Biochemist: The target is esterase C31F10.02 from Diprioninae, possibly a single domain of it: MTRGAEFLKLIAEYISKTKKFDRNLKMLNYLSLENGQAKVKFTVTEDHINTEGHLHPGLTTTLIDVLSSHALLVHGDGFSGVSTNIHVSLSQRASVGDLILIEAKVSKLLEPLAFVEVELLRKNGMVEEVVARGQHTLFVRPGVHYSRS

The starting minibinder is: MKKREFIFTDGDGDIINVTAYYEDNDDPDDEIIYEINYLGETKTWPVTKSSFSDTEDSYVRTIKVLIYLLFLR

Modelled complex:
């Protein structure tokens, strides 16, 4: 099993079992998690909309935050970080039944900072439209090291 | 029940003690229970064997992800 496939299964299993905030992300289907990139999809349901019936921008921001952290985890030897800035541009609305494709990609790592770009696309047949873009800056933590004995 | 122990350190030099508890079998639906002691807290988390290869490198990679998910996220 590849390193990315192991991470993907482990993260999906964690989301399915955790009682913490990430349990709200069980709708995510992970397509790939490797080489500084996280690619997921989900279908918008009634649980994901605001009072006007559109994908809640708070959920969009949450997805940008979480998937950035996953992309960083699979960049190089694996990094974690603390968010310093999240910039979100909202372009199109999405509604119940829409298929959302999300790609988070580490665009630059200049220690102690990491920069991750995220794009949310709505897919309708062969047409893809940008719903939102995120630019996420994180302060990178020093990595954990295994001590062989 | 068998166990395997691992020691990690963070960037500040703090010790992370990890114990993996498992049964010696080939059941992919069985679980390995990780116990992680870090920063004065102890947390446990089960990982299904089907998500895991039985090598030292796979244990190390799994534990790094669990430390992130349980303590750093």
């Amino acid at each position: 099993m590849t390193r990315g496939a192991e991470f993907l299964k482990l993260i999906a299993e964690y989301i399915s079992k955790t009682k913490k905030f990430d349990r709200n992300l069980k709708m995510l289907n992970y397509l790939s998690l490797e080489n500084g990139q996280a690619k997921v999809k989900f279908t918008v349901t009634e649980d994901h909309i605001n009072t006007e019936g559109h994908l809640h921008p708070g959920l969009t921001t949450t997805l940008i935050d979480v998937l950035s952290s996953h992309a960083l985890l699979v960049h190089g030897d694996g990094f974690s970080g603390v968010s310093t800035n999240i910039h979100v541009s909202l372009s199109q609305r999405a509604s119940v039944g829409d298929l959302i494709l999300i790609e988070a990609k580490v665009s630059k790592l200049l220690e102690p900072l990491a920069f991750v770009e995220v794009e949310l696309l709505r897919k309708n047949g062969m047409v893809e439209e940008v719903v939102a873009r995120g630019q996420h800056t994180l302060f990178v933590r020093p990595g954990v090291h295994y001590s062989r004995s | 029940m068998k166990k395997r122990e691992f020691i990690f350190t963070d960037g500040d030099g703090d010790i992370i003690n990890v114990t993996a508890y498992y049964e010696d079998n080939d059941d992919p639906d069985d679980e390995i229970i990780y116990e992680i002691n870090y920063l004065g807290e102890t947390k446990t988390w089960p990982v299904t064997k089907s998500s895991f290869s039985d090598t030292e490198d796979s244990y190390v990679r799994t534990i790094k992800v669990l430390i992130y998910l349980l303590f750093l996220r």

Where do they meet?

Structural biologist: The binder's first strand pairs with the target strand around H145 to S147. Its helix and fourth strand lie against a target helix carrying hydrophobic F7, L10 and Y14 alongside charged E6, E13 and K17. All structures and binding effects here are predictions, so experiments might disagree.

Biochemist: The first trial makes D10L and S51V. Binder D10, on the first strand, grazes target G143 and V144, while loop residue S51 hydrogen-bonds to target E13. Estimate whether the pair improves, impairs or maintains binding.

Structural biologist: It likely improves binding, and becomes the running best. Binder L10 rests on target P142, and V51 on target K9 and L10. Binder G11 also gains a backbone hydrogen bond to target G143. Added nonpolar contact and longer strand pairing may explain the gain, though neither mutation is isolated.

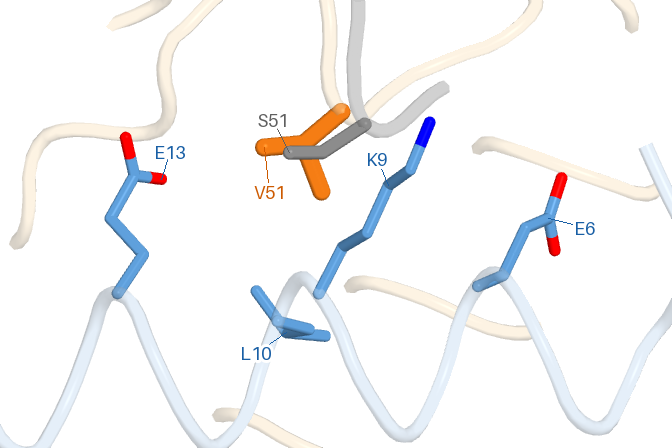
Binder S51V, with the old side chain gray, the new one orange, and target E6, K9, L10 and E13 blue. The close-ups each come from a single predicted structure, whose polar contacts are dashed; the text follows the consensus of the predictions, so the two can differ.

Biochemist: Binder F8 lies against target V144, H145 and Y146, and W45, on the fourth strand, against target Y14, K17 and T18. Does F8N with W45R make the association less stable?

Structural biologist: Yes, far less stable in the prediction, so both are dropped. No reliable pose emerges, but trading two aromatics for polar side chains probably removes packing on both sides of the site.

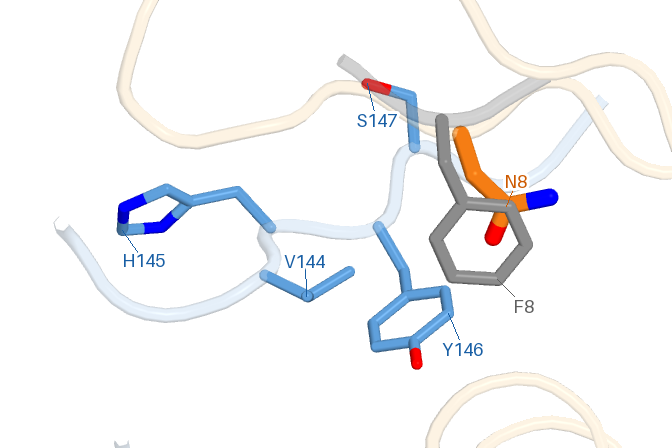
Binder F8N beside target V144, H145, Y146 and S147.

Biochemist: Binder Y34, on the third strand, has no steady target contact, while helical Y68 touches target L73 and S80. Tell me if Y34F with Y68V compromises binding.

Structural biologist: It doesn't; predicted binding strengthens, and both join the running best. F34 still makes no steady contact, and V68 keeps the same partners. Binder F52 now meets target E6, among other shifts, but the contacts don't clearly explain the gain.

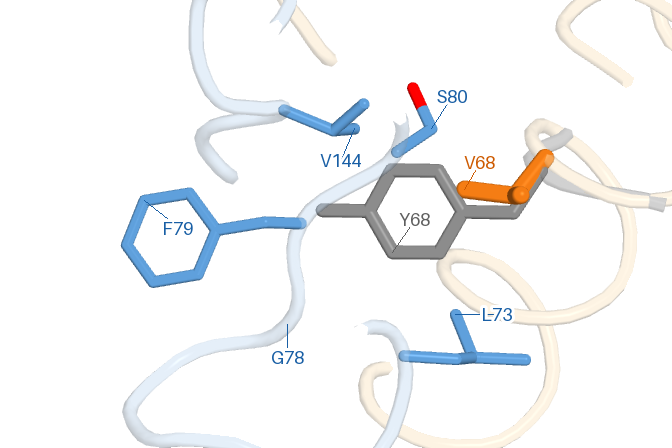
Binder Y68V near target L73, S80 and V144.

Biochemist: L10D and V51S restore the starting residues where the binder now touches target P142, and target K9 and L10, respectively. Is binding enhanced in this variant?

Structural biologist: No, it is predicted to diminish, so leucine and valine stay. Binder S51 recovers its hydrogen bond to target E13, but D10 only skims the target and G11 loses its bond to target G143. That polar contact apparently cannot repay the lost packing and pairing.

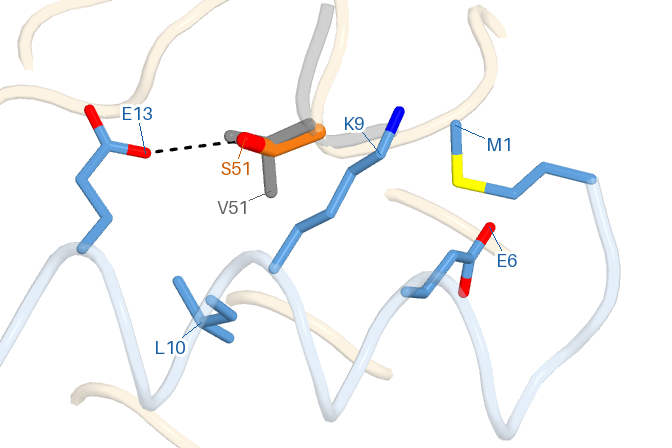
Binder V51S near target E6, K9, L10 and E13.

Biochemist: In the binder helix, E56 contacts target Y146 and forms a salt bridge with R148. Binder R61 bridges to target E6 but lies against positive R3, and binder T62 touches target L10. I propose that E56I, R61N and T62I together would impair recognition. True?

Structural biologist: Not true; modelled recognition improves, and all three enter the running best. I56 makes little contact, N61 lies against target R3 and F7, and I62 against target E6 and L10. Binder I7 gains a backbone bond to target R148, and L66 reaches target L10. Less repulsion and more packing may together outweigh the lost salt bridges.

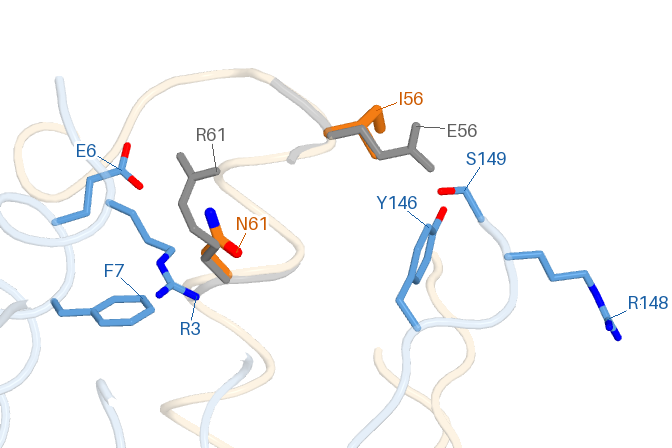
Binder R61N and E56I with target R3, E6, F7, Y146 and R148.

Biochemist: Binder T48, on the fourth strand, hydrogen-bonds to target E13 through backbone and side chain, and helical S58 bonds to target E6. Assess whether T48H with S58L damages binding.

Structural biologist: It does; computed binding suffers greatly, and neither is kept. H48 still bonds to target E13, but L58 merely rests against E6, and binder F52 and L66 lose their packing. Putting leucine where a carboxylate had a hydrogen-bond partner may be part of the cost.

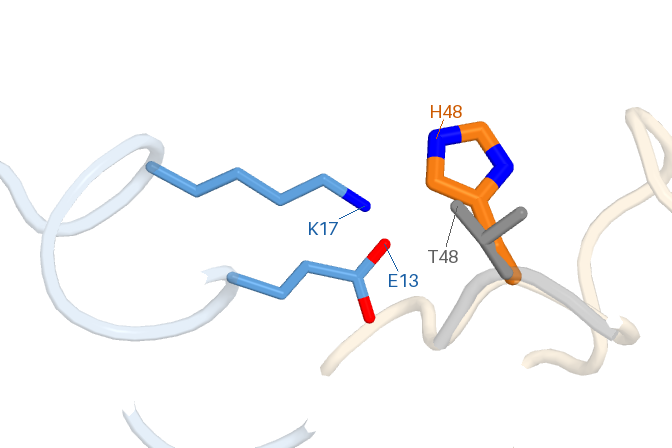
Binder T48H beside target E13 and K17.

Biochemist: Binder G11 bonds to the backbone of target G143, W45 covers target Y14, K17 and T18, and helical K64 touches target V144. Estimate whether combining G11P, W45F and K64L improves, impairs or maintains binding.

Structural biologist: It likely impairs binding severely, so the running best stands. F45 and L64 keep their partners, while P11 touches target P142 but loses the bond to G143. Proline has no amide hydrogen to donate and restricts the backbone, making it a plausible contributor.

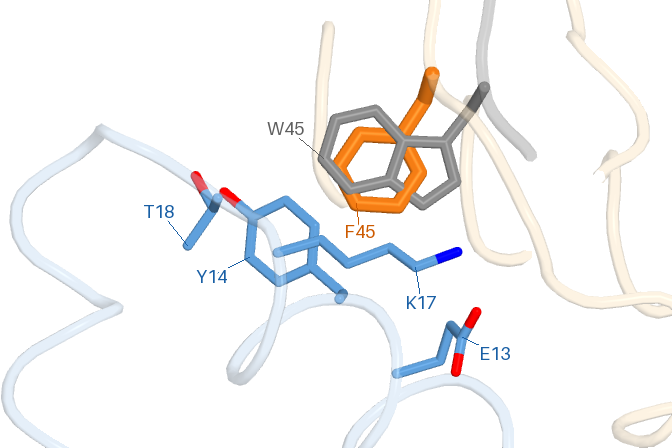
Binder W45F with target E13, Y14, K17 and T18.

Biochemist: Binder F8 sits on target V144 to Y146, and helical L66 on target L10. Does F8Y with L66P make the association less stable?

Structural biologist: Yes, it is expected to be much less stable, and both are discarded. The binder has no dependable placement. Proline may disrupt its helix, or the added hydroxyl may fit poorly; this trial cannot separate them.

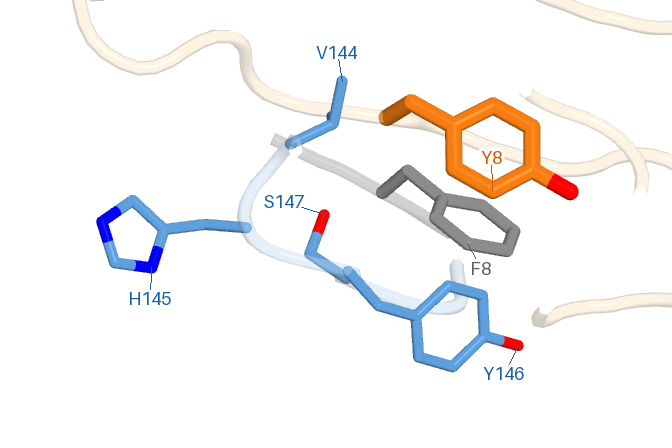
Binder F8Y beside target V144, H145, Y146 and S147.

Biochemist: Take binder W45 again, on target Y14, K17 and T18, and V51, on target K9 and L10. Tell me if W45F with V51S compromises binding.

Structural biologist: Yes, predicted binding is compromised, so neither carries forward. F45 misses target T18, and S51 exchanges contact with target L10 for a hydrogen bond to E13. Reduced packing is the likely cause. The milder loss here suggests that G11P, K64L or both added to the earlier W45F variant's decline.

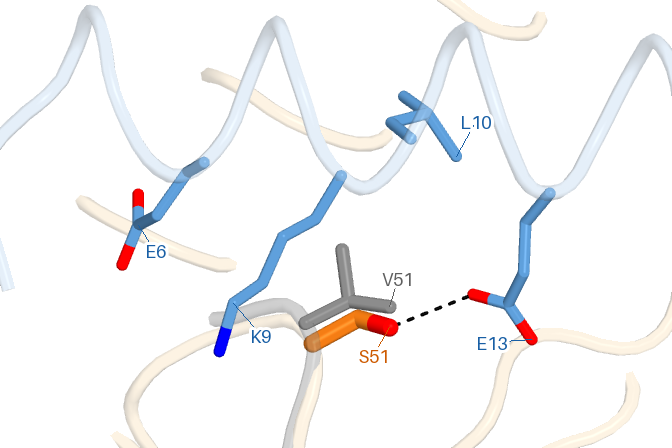
Binder V51S with target E6, K9, L10 and E13.

Biochemist: Binder F6, on the first strand, leans on target Y146, and K64 on target V144. Is binding enhanced by F6T with K64A?

Structural biologist: No, it is sharply diminished in the prediction, and the running best is unchanged. There is no trustworthy pose to inspect. Both side chains shrink, which could leave the target strand poorly supported.

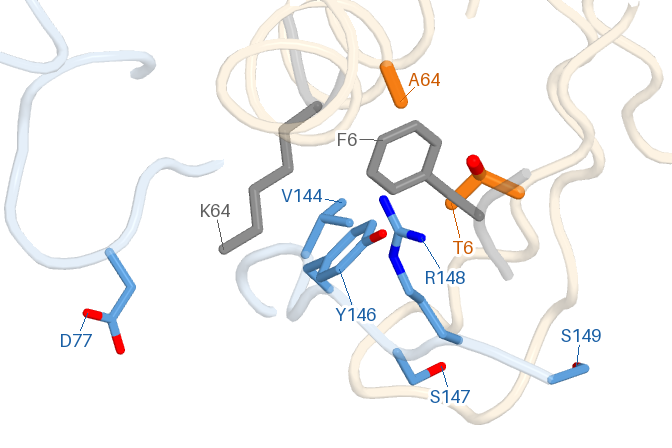
Binder F6T and K64A near target D77, V144 and Y146.

Biochemist: Binder T48 bonds to target E13, and helical L69 touches target Y14. Suppose I say T48N with L69M would impair recognition. True?

Structural biologist: True, modelled recognition is greatly impaired, and both are dropped. M69 reaches target I11 as well as Y14, but N48 loses the hydrogen bonds to target E13. Losing that anchor may outweigh the methionine's extra reach.

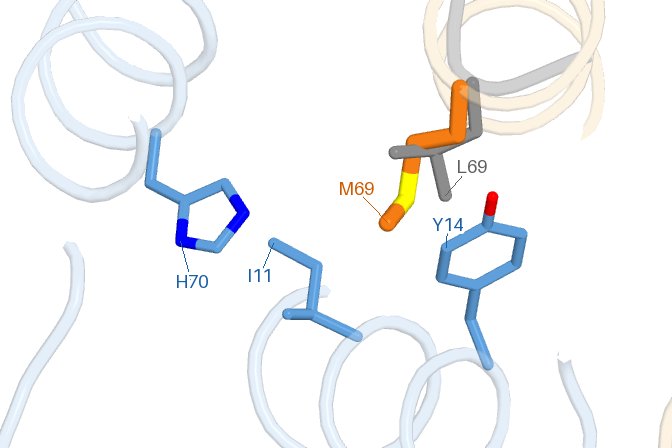
Binder L69M near target I11, Y14 and H70.

Biochemist: Binder I7 pairs with the backbone of target S147 and R148 and lies against R148. In the helix, V60 touches target Y146, and N61 target R3 and F7. Assess whether I7K, V60D and N61D together damage binding.

Structural biologist: They do; predicted binding suffers badly, and none is kept. D61 gains a salt bridge to target R3 but leaves F7, K7 loses target R148, and D60 remains against target Y146. Lysine near arginine and a carboxylate against an aromatic ring are both plausible penalties.

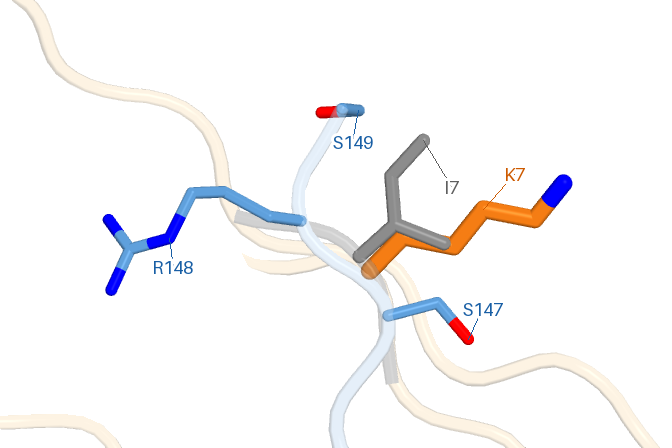
Binder I7K beside target S147, R148 and S149.

Biochemist: Binder I7 contacts target S147 and R148, binder L10 touches target P142, and I62 meets target E6 and L10. Estimate whether combining I7T, L10D and I62T improves, impairs or maintains binding.

Structural biologist: It likely impairs binding greatly, so the running best holds. T7 keeps target S147 but loses R148, D10 only brushes target G143, and T62 retains just target L10. Several losses of nonpolar contact probably add up.

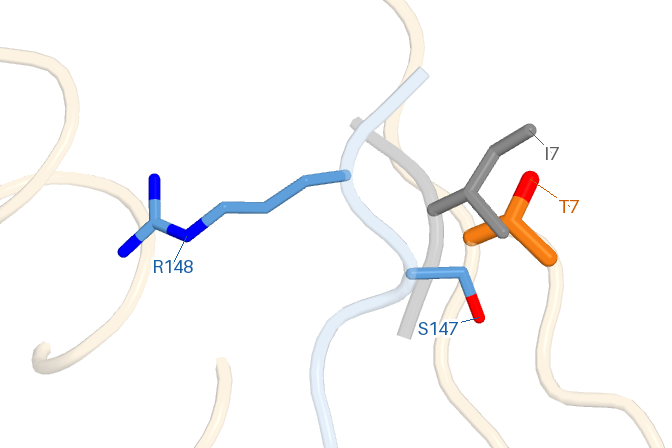
Binder I7T beside target S147 and R148.

Biochemist: Binder E5 hardly reaches target S149, W45 covers target Y14, K17 and T18, and helical I67 touches target V144. Do E5Q, W45T and I67F make the association less stable?

Structural biologist: Yes, computed stability falls steeply, and all are rejected. Neither Q5 nor T45 holds a steady contact. F67 stays on target V144, but backbone bonds to target R141 and R148 disappear. Threonine seems too small to replace tryptophan, and the bulkier F67 may disturb the strand.

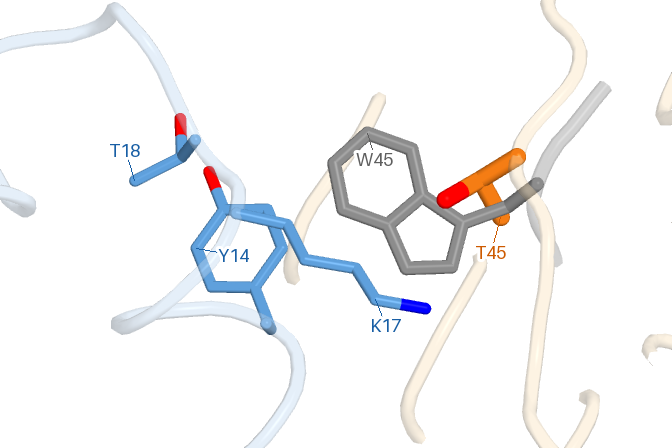
Binder W45T with target Y14, K17 and T18.

Biochemist: Binder F8 rests on target V144 to Y146, while helical L70 grazes target Y14. Tell me if F8K with L70S compromises binding.

Structural biologist: Yes, binding is predicted to be heavily compromised, and neither is retained. As with the other F8 replacements, no convincing complex forms. That points to a need for phenylalanine, although each replacement comes with a second mutation.

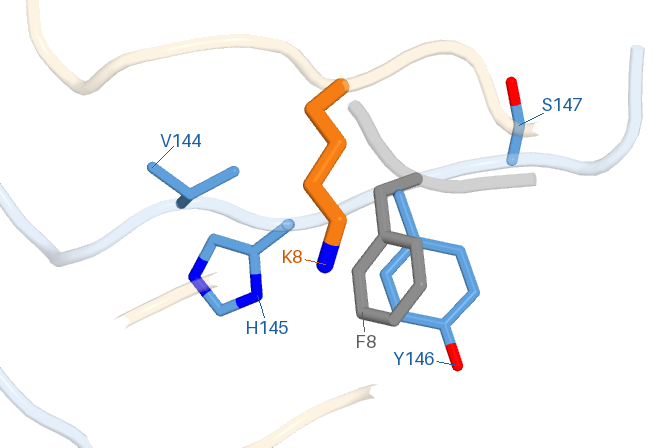
Binder F8K beside target V144, H145, Y146 and S147.

Biochemist: Binder V60 touches target Y146, and N61 touches target R3 and F7. Is binding enhanced by V60I with N61Y?

Structural biologist: No, modelled binding is much diminished, so both are dropped. The larger side chains keep the same partners, while binder L66 leaves target L10. Crowding could shift the helix, but the contacts don't explain so large a loss.

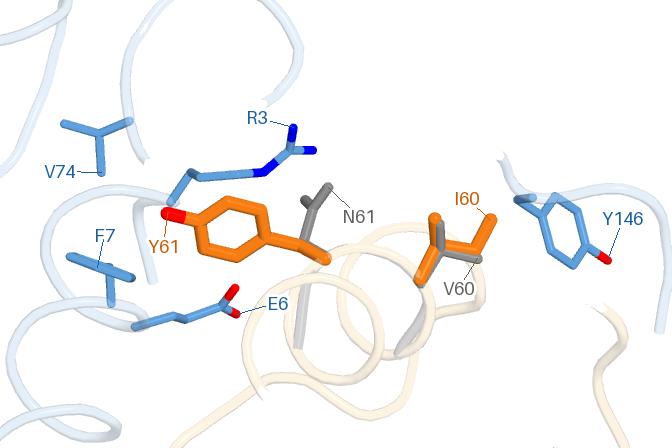
Binder N61Y and V60I near target R3, E6, F7, V74 and Y146.

Biochemist: Which design comes out best overall?

Structural biologist: The one carrying D10L, Y34F, S51V, E56I, R61N, T62I and Y68V. It has a confidently modelled interface and is predicted to bind far better than the start: MKKREFIFTLGDGDIINVTAYYEDNDDPDDEIIFEINYLGETKTWPVTKSVFSDTIDSYVNIIKVLIVLLFLR

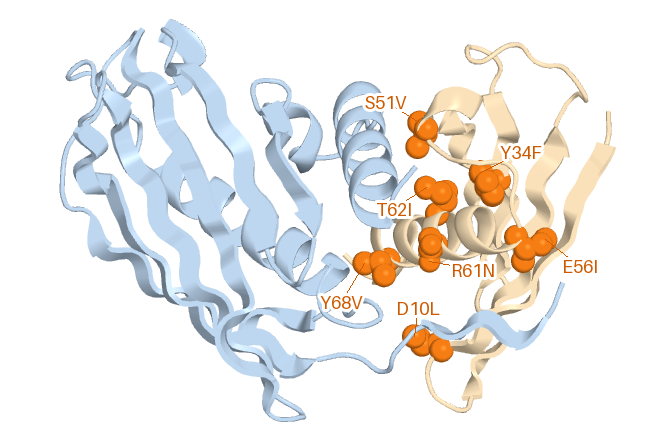
The final complex, with the target pale blue, the binder pale orange, and side chains that differ from the start as orange spheres.

Biochemist: What does this target want from a binder?

Structural biologist: The predictions favor backbone pairing from binder I7, T9 and G11 to the target stretch from G143 to R148. Around it, they favor binder aromatics F6 and F8, leucine at 10, and packing from V60, K64 and I67.

Against the target helix, they favor tryptophan at binder position 45, aliphatic side chains at 47, 51, 62, 65, 66 and 69, and a modest, neutral residue at 61. Small hydroxyl-bearing T48 and S58 supply hydrogen bonds to target E13 and E6, and valine suffices at binder position 68.

They disfavor variants with proline at binder positions 11 or 66, charges at 7, 8 or 60, polar replacements for the interface aromatics, or extra bulk at 60, 61 or 67. Since the mutations always come in groups, each single-position preference remains an inference.